Scientist: The target is a DUF3343 domain-containing protein from Veillonella: YYKSVRYYGFYCRRKFSEIIMDIVILFTSYYFADKTDKILTKEGLDFKLIPVPTEISDACGLAIRIKPELLTSVQQIMEENRISSSHIYYYEKGKKPILYK

The starting binder is a nanobody, numbered sequentially along its chain: EVKLVESGGGLVQPGGSLRLSCAASGSISGFYRVGWYRQTPGKQRDLVADIRSNGKTEYGDSVKGRFTISRDNTKNTVYLQMNSLKPEDTAVYYCYGKYSLRLEYWGQGTQVTVSS

Colleague: All structures and effects here are computed predictions, so real binding may differ.

Scientist: Call the best design so far the reference. If it acquires valine in place of Ser29 and tyrosine in place of Asn54, which way does binding move?

Colleague: Sharply downward, most likely. Binder Ser29, in CDR1, rests against target Glu69. Asn54, in CDR2, lies against target Gly44 and Asp46 and shares a backbone hydrogen bond with that glycine. The variant has no reliable predicted placement, so the cause is unclear, and we keep the starting design.

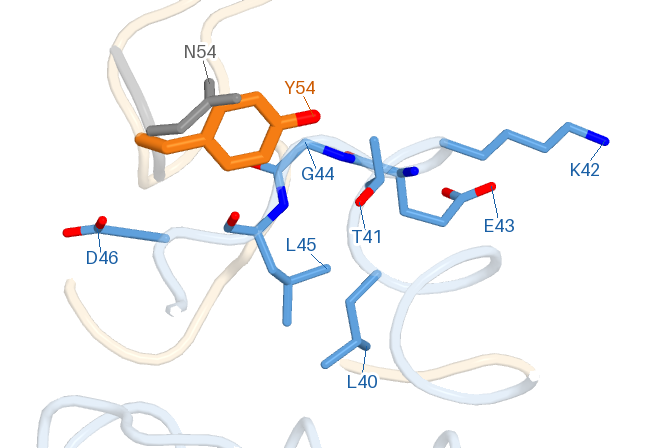
Tyrosine in place of Asn54, overlaid on the reference pose near target Gly44 and Asp46, with the old side chain gray, the new orange and target residues blue. Only one of the repeated predictions is pictured each time, with dashes for its possible hydrogen bonds; some don't hold up in repeat predictions, and the text doesn't count them.

Scientist: What happens with valine in place of Tyr32 and histidine in place of Tyr99?

Colleague: Predicted binding is roughly unchanged, so the reference stays. In CDR1, valine keeps tyrosine's packing against target Glu43 and Leu45 but loses the Glu43 hydrogen bond and the Ile77 contact. In CDR3, histidine adds a hydrogen bond to target Ser73, while binder Lys98 gains a salt bridge to Glu43. Gains may offset losses.

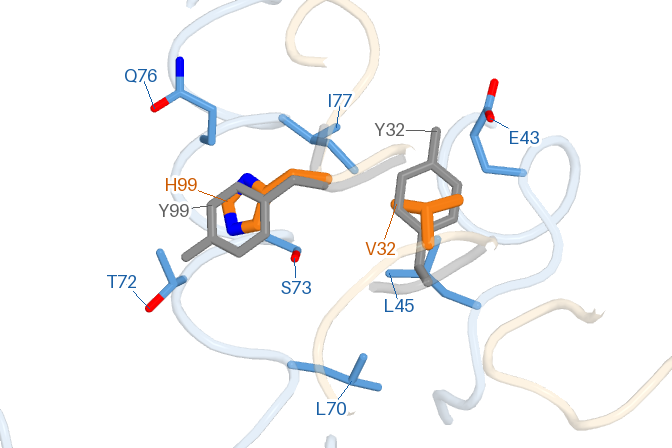
Valine in place of Tyr32 and histidine in place of Tyr99, with target Glu43, Leu45 and Ser73.

Scientist: Should we avoid glycine in place of Ser100 with aspartate in place of Leu103?

Colleague: Yes, modelled binding drops. Both CDR3 positions stop touching target Gln76, and target Glu80 loses its hydrogen bonds to binder Ser100 and the Leu101 backbone. Glycine's new backbone bond to target Ser73 apparently cannot compensate.

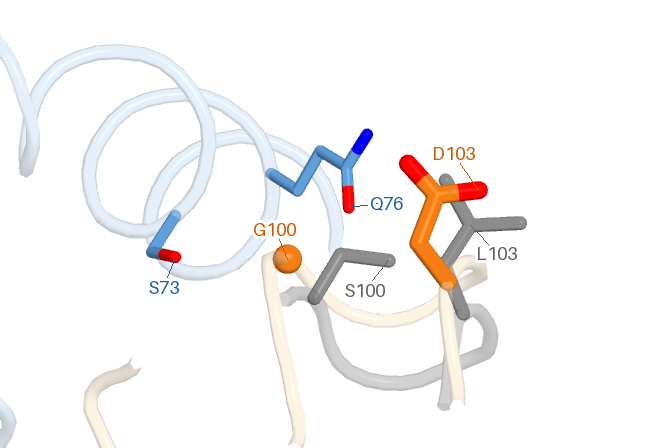
Glycine in place of Ser100 and aspartate in place of Leu103, with the reference overlaid, near target Ser73 and Gln76.

Scientist: Does a variant with leucine in place of both Ser29 and Tyr99 bind more tightly than the reference?

Colleague: Yes, it is predicted to, and it becomes the reference. Leu29 still meets target Glu69, and Leu99 keeps the backbone hydrogen bond to target Ser73 while giving up tyrosine's contact with Thr72. These contacts don't explain the gain.

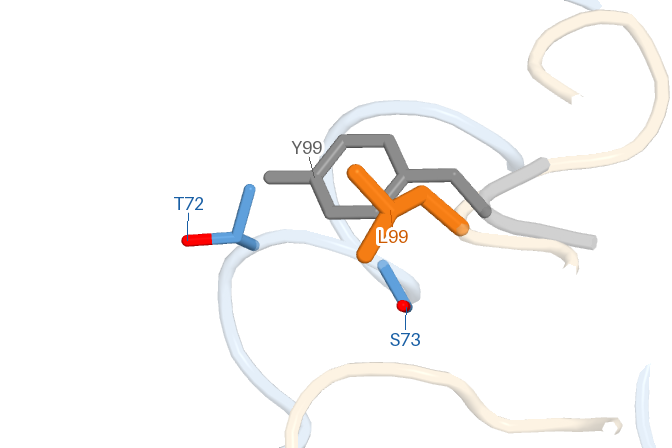
Leucine in place of Tyr99, with target Thr72 and Ser73.

Scientist: Suppose the reference acquires lysine in place of both Arg33 and Arg102. Where does binding go?

Colleague: Probably nowhere; the prediction stays flat, and neither mutation is kept. Lys33, in CDR1, preserves the positive charge and the salt bridge with target Glu43. Lys102, in CDR3, keeps the packing and backbone hydrogen bond with target Glu80.

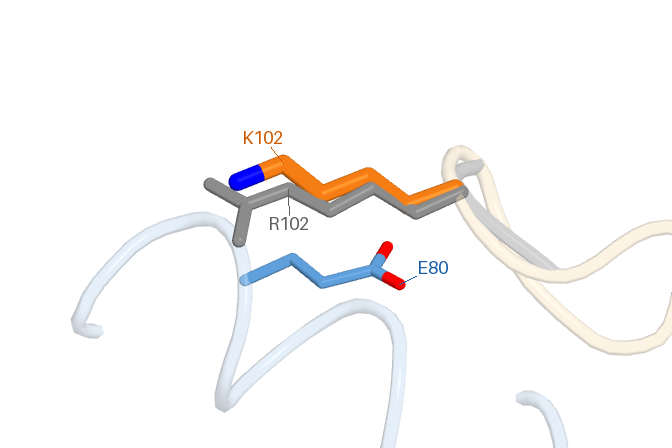
Lysine in place of Arg102, with target Glu80.

Scientist: What if we go with valine in place of Leu29 and leucine in place of Asn54?

Colleague: Binding is expected to weaken, so we drop both. Valine still touches target Glu69. Leu54 gives up asparagine's contacts with target Gly44, instead bonding through its backbone to Asp46 and reaching Lys67. Binder Arg33 also trades its salt bridge with target Glu43 for a bond to that residue's backbone. The rearranged interface may fit less well.

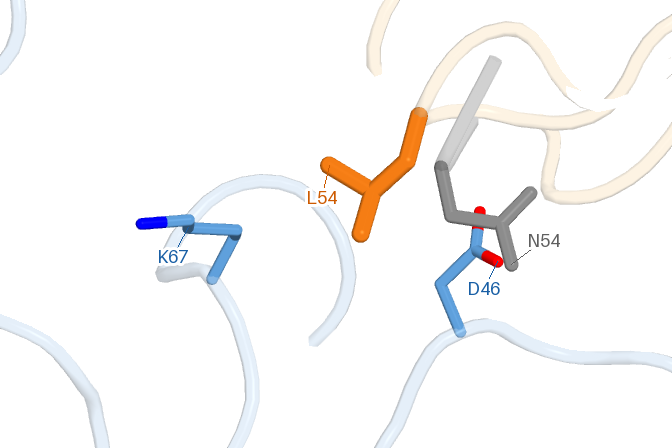
Leucine in place of Asn54, with the reference overlaid, near target Asp46 and Lys67.

Scientist: Is serine in place of both Arg33 and Arg102 something to avoid?

Colleague: Yes, predicted binding falls steeply, and no dependable complex emerges. The arginines meet target Glu43 and Glu80. Since lysines are tolerated, a long, positive side chain probably matters at one or both positions.

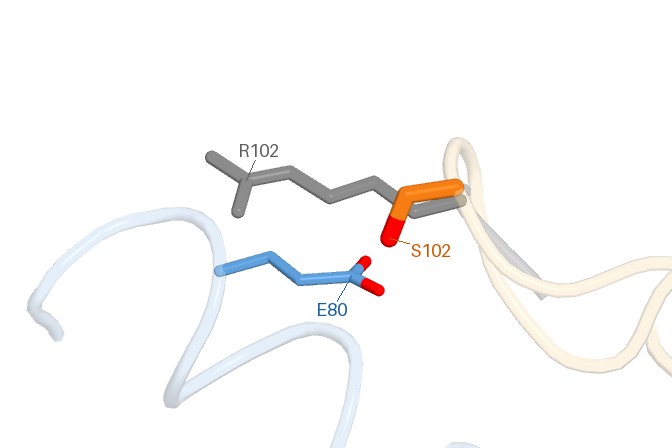
Serine in place of Arg102, overlaid on the reference pose near target Glu80.

Scientist: Does aspartate in place of both Tyr32 and Ser100 give tighter binding?

Colleague: No, computed binding is far weaker, and the new contacts are uncertain. The original residues hydrogen-bond to target Glu43 and Glu80, respectively, so aspartates there would plausibly be repelled.

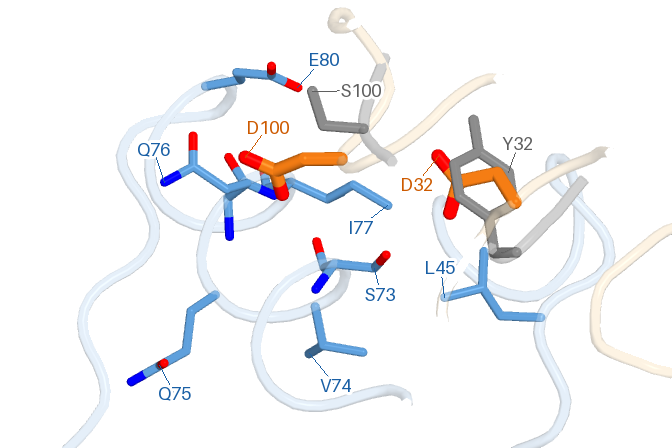
Aspartate in place of Tyr32 and Ser100, overlaid on the reference pose near target Leu45, Ile77 and Glu80.

Scientist: With lysine in place of Tyr32 and phenylalanine in place of Leu99, which direction would binding move?

Colleague: Far downward, the prediction says, with no trustworthy binding arrangement. Binder position 99 bonds to target Ser73 through its backbone and accepts tyrosine in the starting design. That makes me suspect lysine, whose charge may sit badly beside target Leu45 and Ile77, but the trial doesn't isolate it.

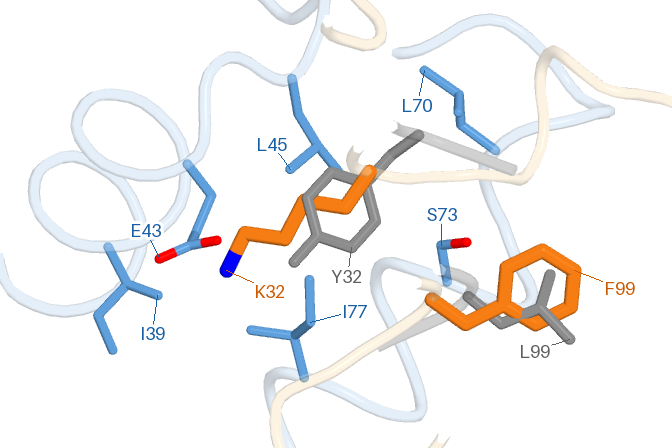
Lysine in place of Tyr32 and phenylalanine in place of Leu99, overlaid on the reference pose near target Leu45, Ser73 and Ile77.

Scientist: What happens with tyrosine in place of Gly30 and leucine in place of Tyr32?

Colleague: Modelled binding gets much weaker, and the binder's position is unresolved. In the reference, Gly30 in CDR1 makes a backbone hydrogen bond to target Ser73. A large ring might disturb that, and leucine lacks the hydroxyl that Tyr32 can offer target Glu43.

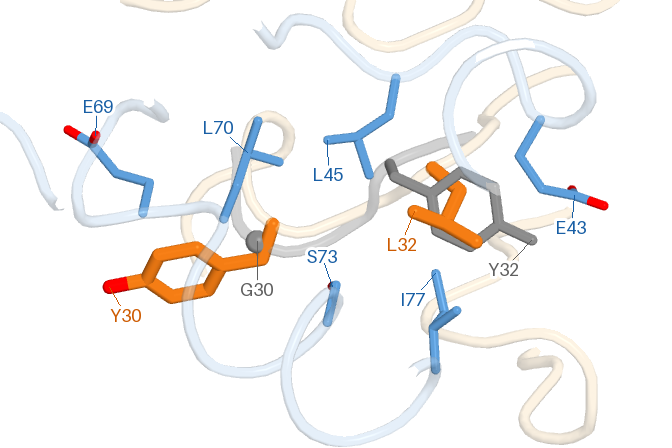
Tyrosine in place of Gly30 and leucine in place of Tyr32, with target Glu43, Glu69 and Ser73.

Scientist: Should glutamate in place of Tyr32 with asparagine in place of Ser53 be avoided?

Colleague: Yes, expected binding drops heavily, leaving no clear geometry. Glutamate could repel target Glu43. Binder Ser53, in CDR2, hydrogen-bonds to the target backbone at Gly44 and Asp46 and touches Leu70, a spot where asparagine may be too large.

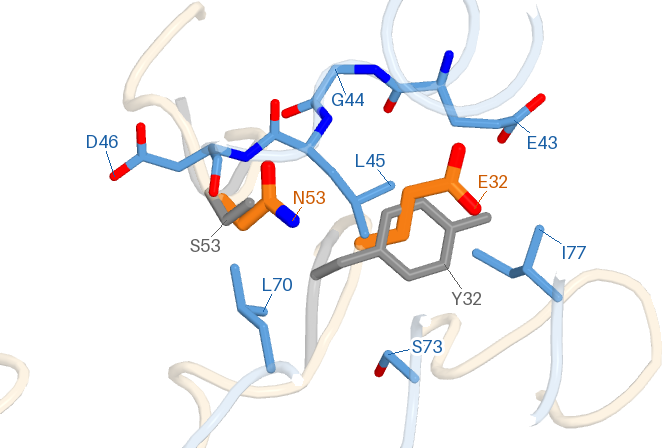
Glutamate in place of Tyr32 and asparagine in place of Ser53, overlaid on the reference pose near target Glu43, Gly44 and Asp46.

Scientist: Is binding tighter with lysine in place of Tyr32 and leucine in place of Arg102?

Colleague: No, it is predicted to be far weaker, without a credible complex. The mutations remove a ring that covers target Leu45 and Ile77 and a positive charge beside target Glu80. Either loss could matter.

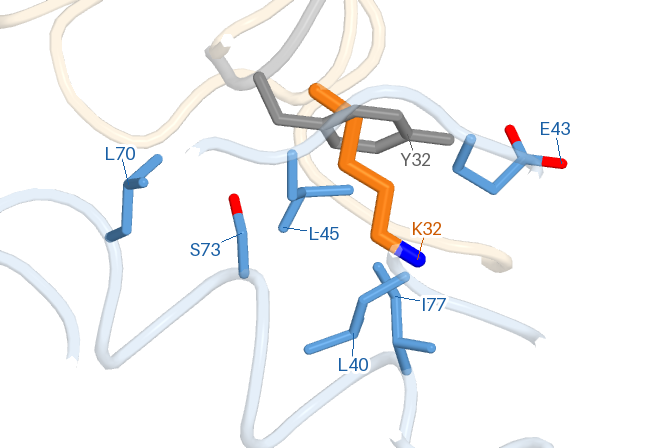
Lysine in place of Tyr32, overlaid on the reference pose near target Glu43, Leu45 and Ile77.

Scientist: If the reference takes isoleucine in place of Gly30 and leucine in place of Phe31, where does binding head?

Colleague: Upward, according to the prediction, and both join Leu29 and Leu99 in the reference. Ile30 keeps the backbone bond to target Ser73, and position 31 has no lasting target contact before or after. The CDR1 loop's shape might benefit, but the contacts offer no explanation.

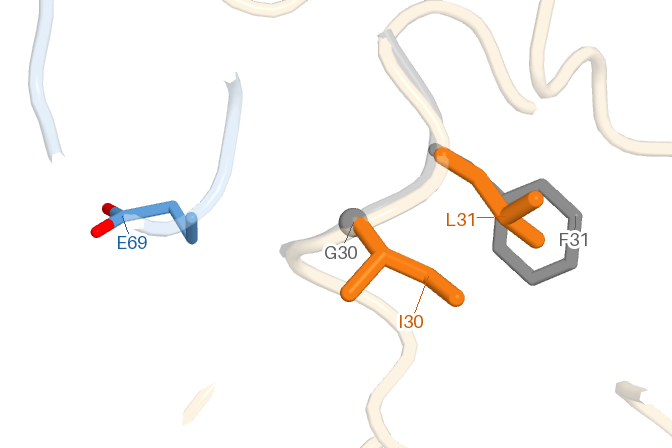
Isoleucine in place of Gly30 and leucine in place of Phe31, with target Glu69.

Scientist: What comes of leucine in place of Tyr32 and methionine in place of Leu101?

Colleague: Computed binding weakens greatly. Leu32 retains only target Ile77, losing Glu43 and Leu45. Met101, in CDR3, keeps target Glu43 and Glu80 but loses Ile77, and binder Ile30 loses its bond to target Ser73. Thinner coverage of this patch seems to outweigh a new salt bridge from binder Lys98 to Glu43.

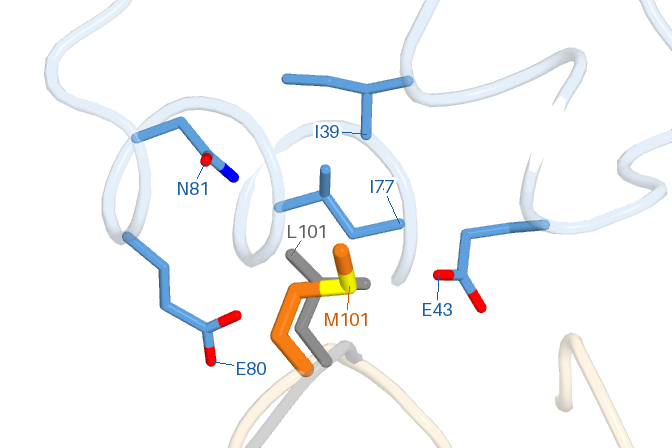
Methionine in place of Leu101, with target Glu43, Ile77 and Glu80.

Scientist: Should we avoid lysine in place of Arg33 with threonine in place of Leu103?

Colleague: No, the pair boosts predicted binding and is carried forward. In this reference Arg33 only grazes target Glu43, whereas lysine forms a salt bridge. Position 103 just brushes target Gln76 and Glu80 either way, but Gln76 gains packing from binder Leu99 and a hydrogen bond from Ser100. Lys33 also appears in an earlier neutral pair, so it cannot take sole credit.

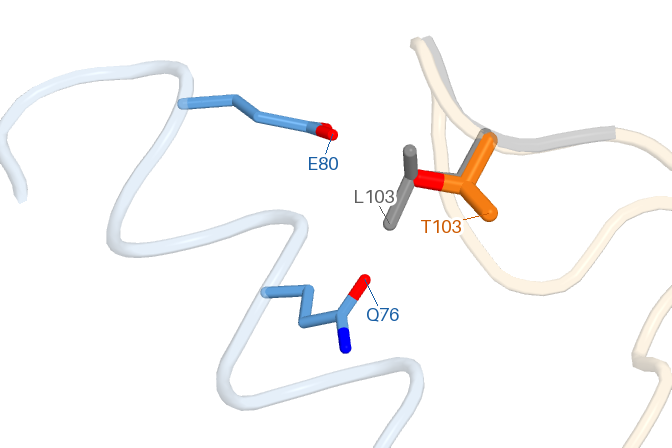
Threonine in place of Leu103, with target Gln76 and Glu80.

Scientist: Does isoleucine in place of Arg52 with glutamate in place of Leu101 tighten binding?

Colleague: No, modelled binding is much weaker. Isoleucine, in CDR2, touches target Gly44 as arginine does. Glu101 gains a hydrogen bond to target Asn81 but leaves Ile77 and brings negative charge close to Glu43 and Glu80. Repulsion may explain the wider losses: binder Tyr32 parts from target Ile77, Lys33 loses its salt bridge, and Asn54 loses its backbone pairing with Gly44.

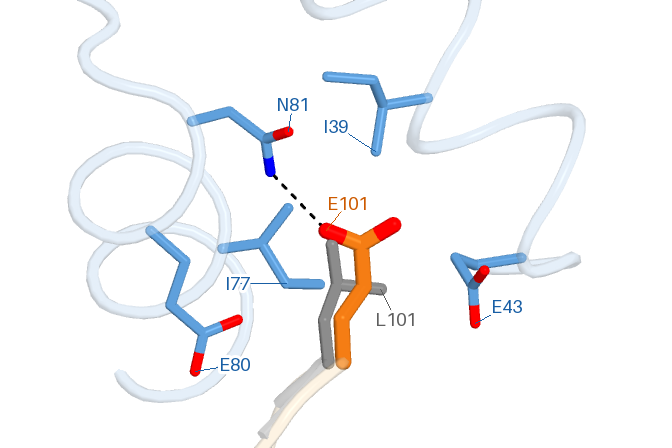
Glutamate in place of Leu101, with target Glu43, Glu80 and Asn81.

Scientist: Given tyrosine in place of Ser100 and histidine in place of Leu101, which way would binding move?

Colleague: A long way down, by prediction, with the new contacts undetermined. Ser100 hydrogen-bonds to target Gln76 and Glu80, where tyrosine may be too bulky. Histidine is also more polar than leucine and may suit target Ile77 less well.

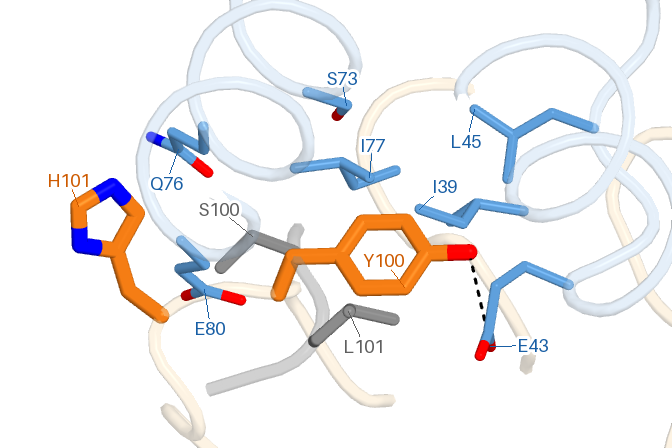
Tyrosine in place of Ser100 and histidine in place of Leu101, with target Gln76, Ile77 and Glu80.

Scientist: What happens with glutamate in place of Arg52 and phenylalanine in place of Leu101?

Colleague: Expected binding is far weaker, and the binder cannot be placed with confidence. Arg52 rests on target Gly44, near acidic Glu43 and Asp46, so reversing its charge could hurt. Phenylalanine might also crowd leucine's space against target Glu43 and Ile77.

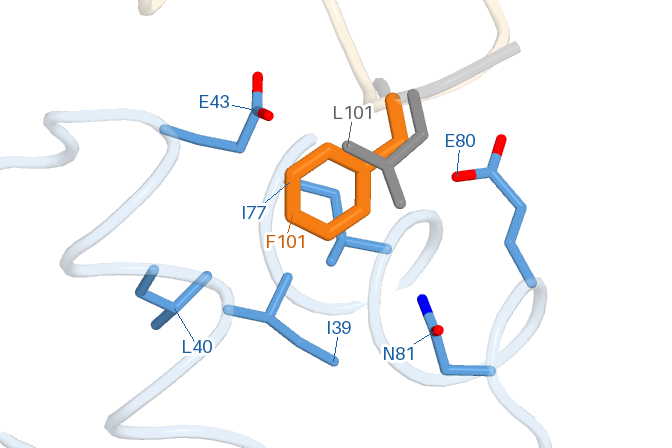
Phenylalanine in place of Leu101, overlaid on the reference pose near target Glu43, Ile77 and Glu80.

Scientist: Which design comes out best overall?

Colleague: The one carrying Leu29, Ile30, Leu31, Lys33, Leu99 and Thr103, which is predicted to bind far better than the start, with a confidently modelled interface: EVKLVESGGGLVQPGGSLRLSCAASGSILILYKVGWYRQTPGKQRDLVADIRSNGKTEYGDSVKGRFTISRDNTKNTVYLQMNSLKPEDTAVYYCYGKLSLRTEYWGQGTQVTVSS

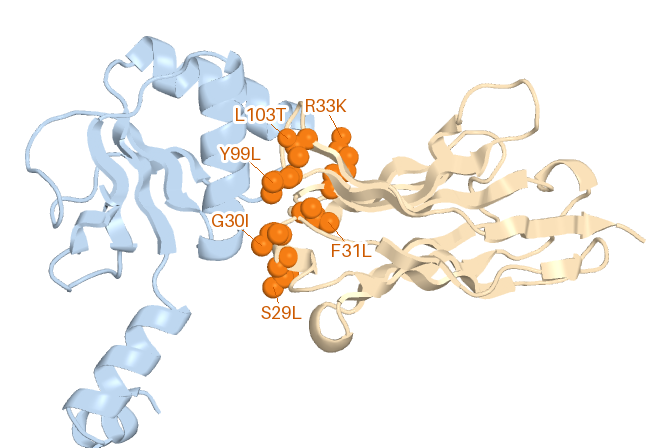
The final complex, with the target pale blue, the binder pale orange and side chains that differ from the start as orange spheres.

Scientist: So what does this target want from a binder?

Colleague: The predictions favor covering its hydrophobic Leu45 and Ile77 while giving its acidic Glu43 and Glu80 polar or positive partners. On the binder, that means tyrosine at 32 and leucine at 101, flanked by lysine at 33, a long positive residue at 102 and a small hydrogen-bonding serine at 100. Valine at 32 is tolerated in its one trial, alongside histidine at 99. Binder Arg52 and the small, polar Ser53 and Asn54 hold the target loop from Gly44 to Asp46.

They also favor aliphatic residues at binder positions 29, 30, 31 and 99, and threonine at 103. They argue against acidic residues at 32, 52, 100 or 101, removing both positive charges at 33 and 102, and rings at 100 or 101. Every trial pairs two mutations, so each single-position preference remains an inference.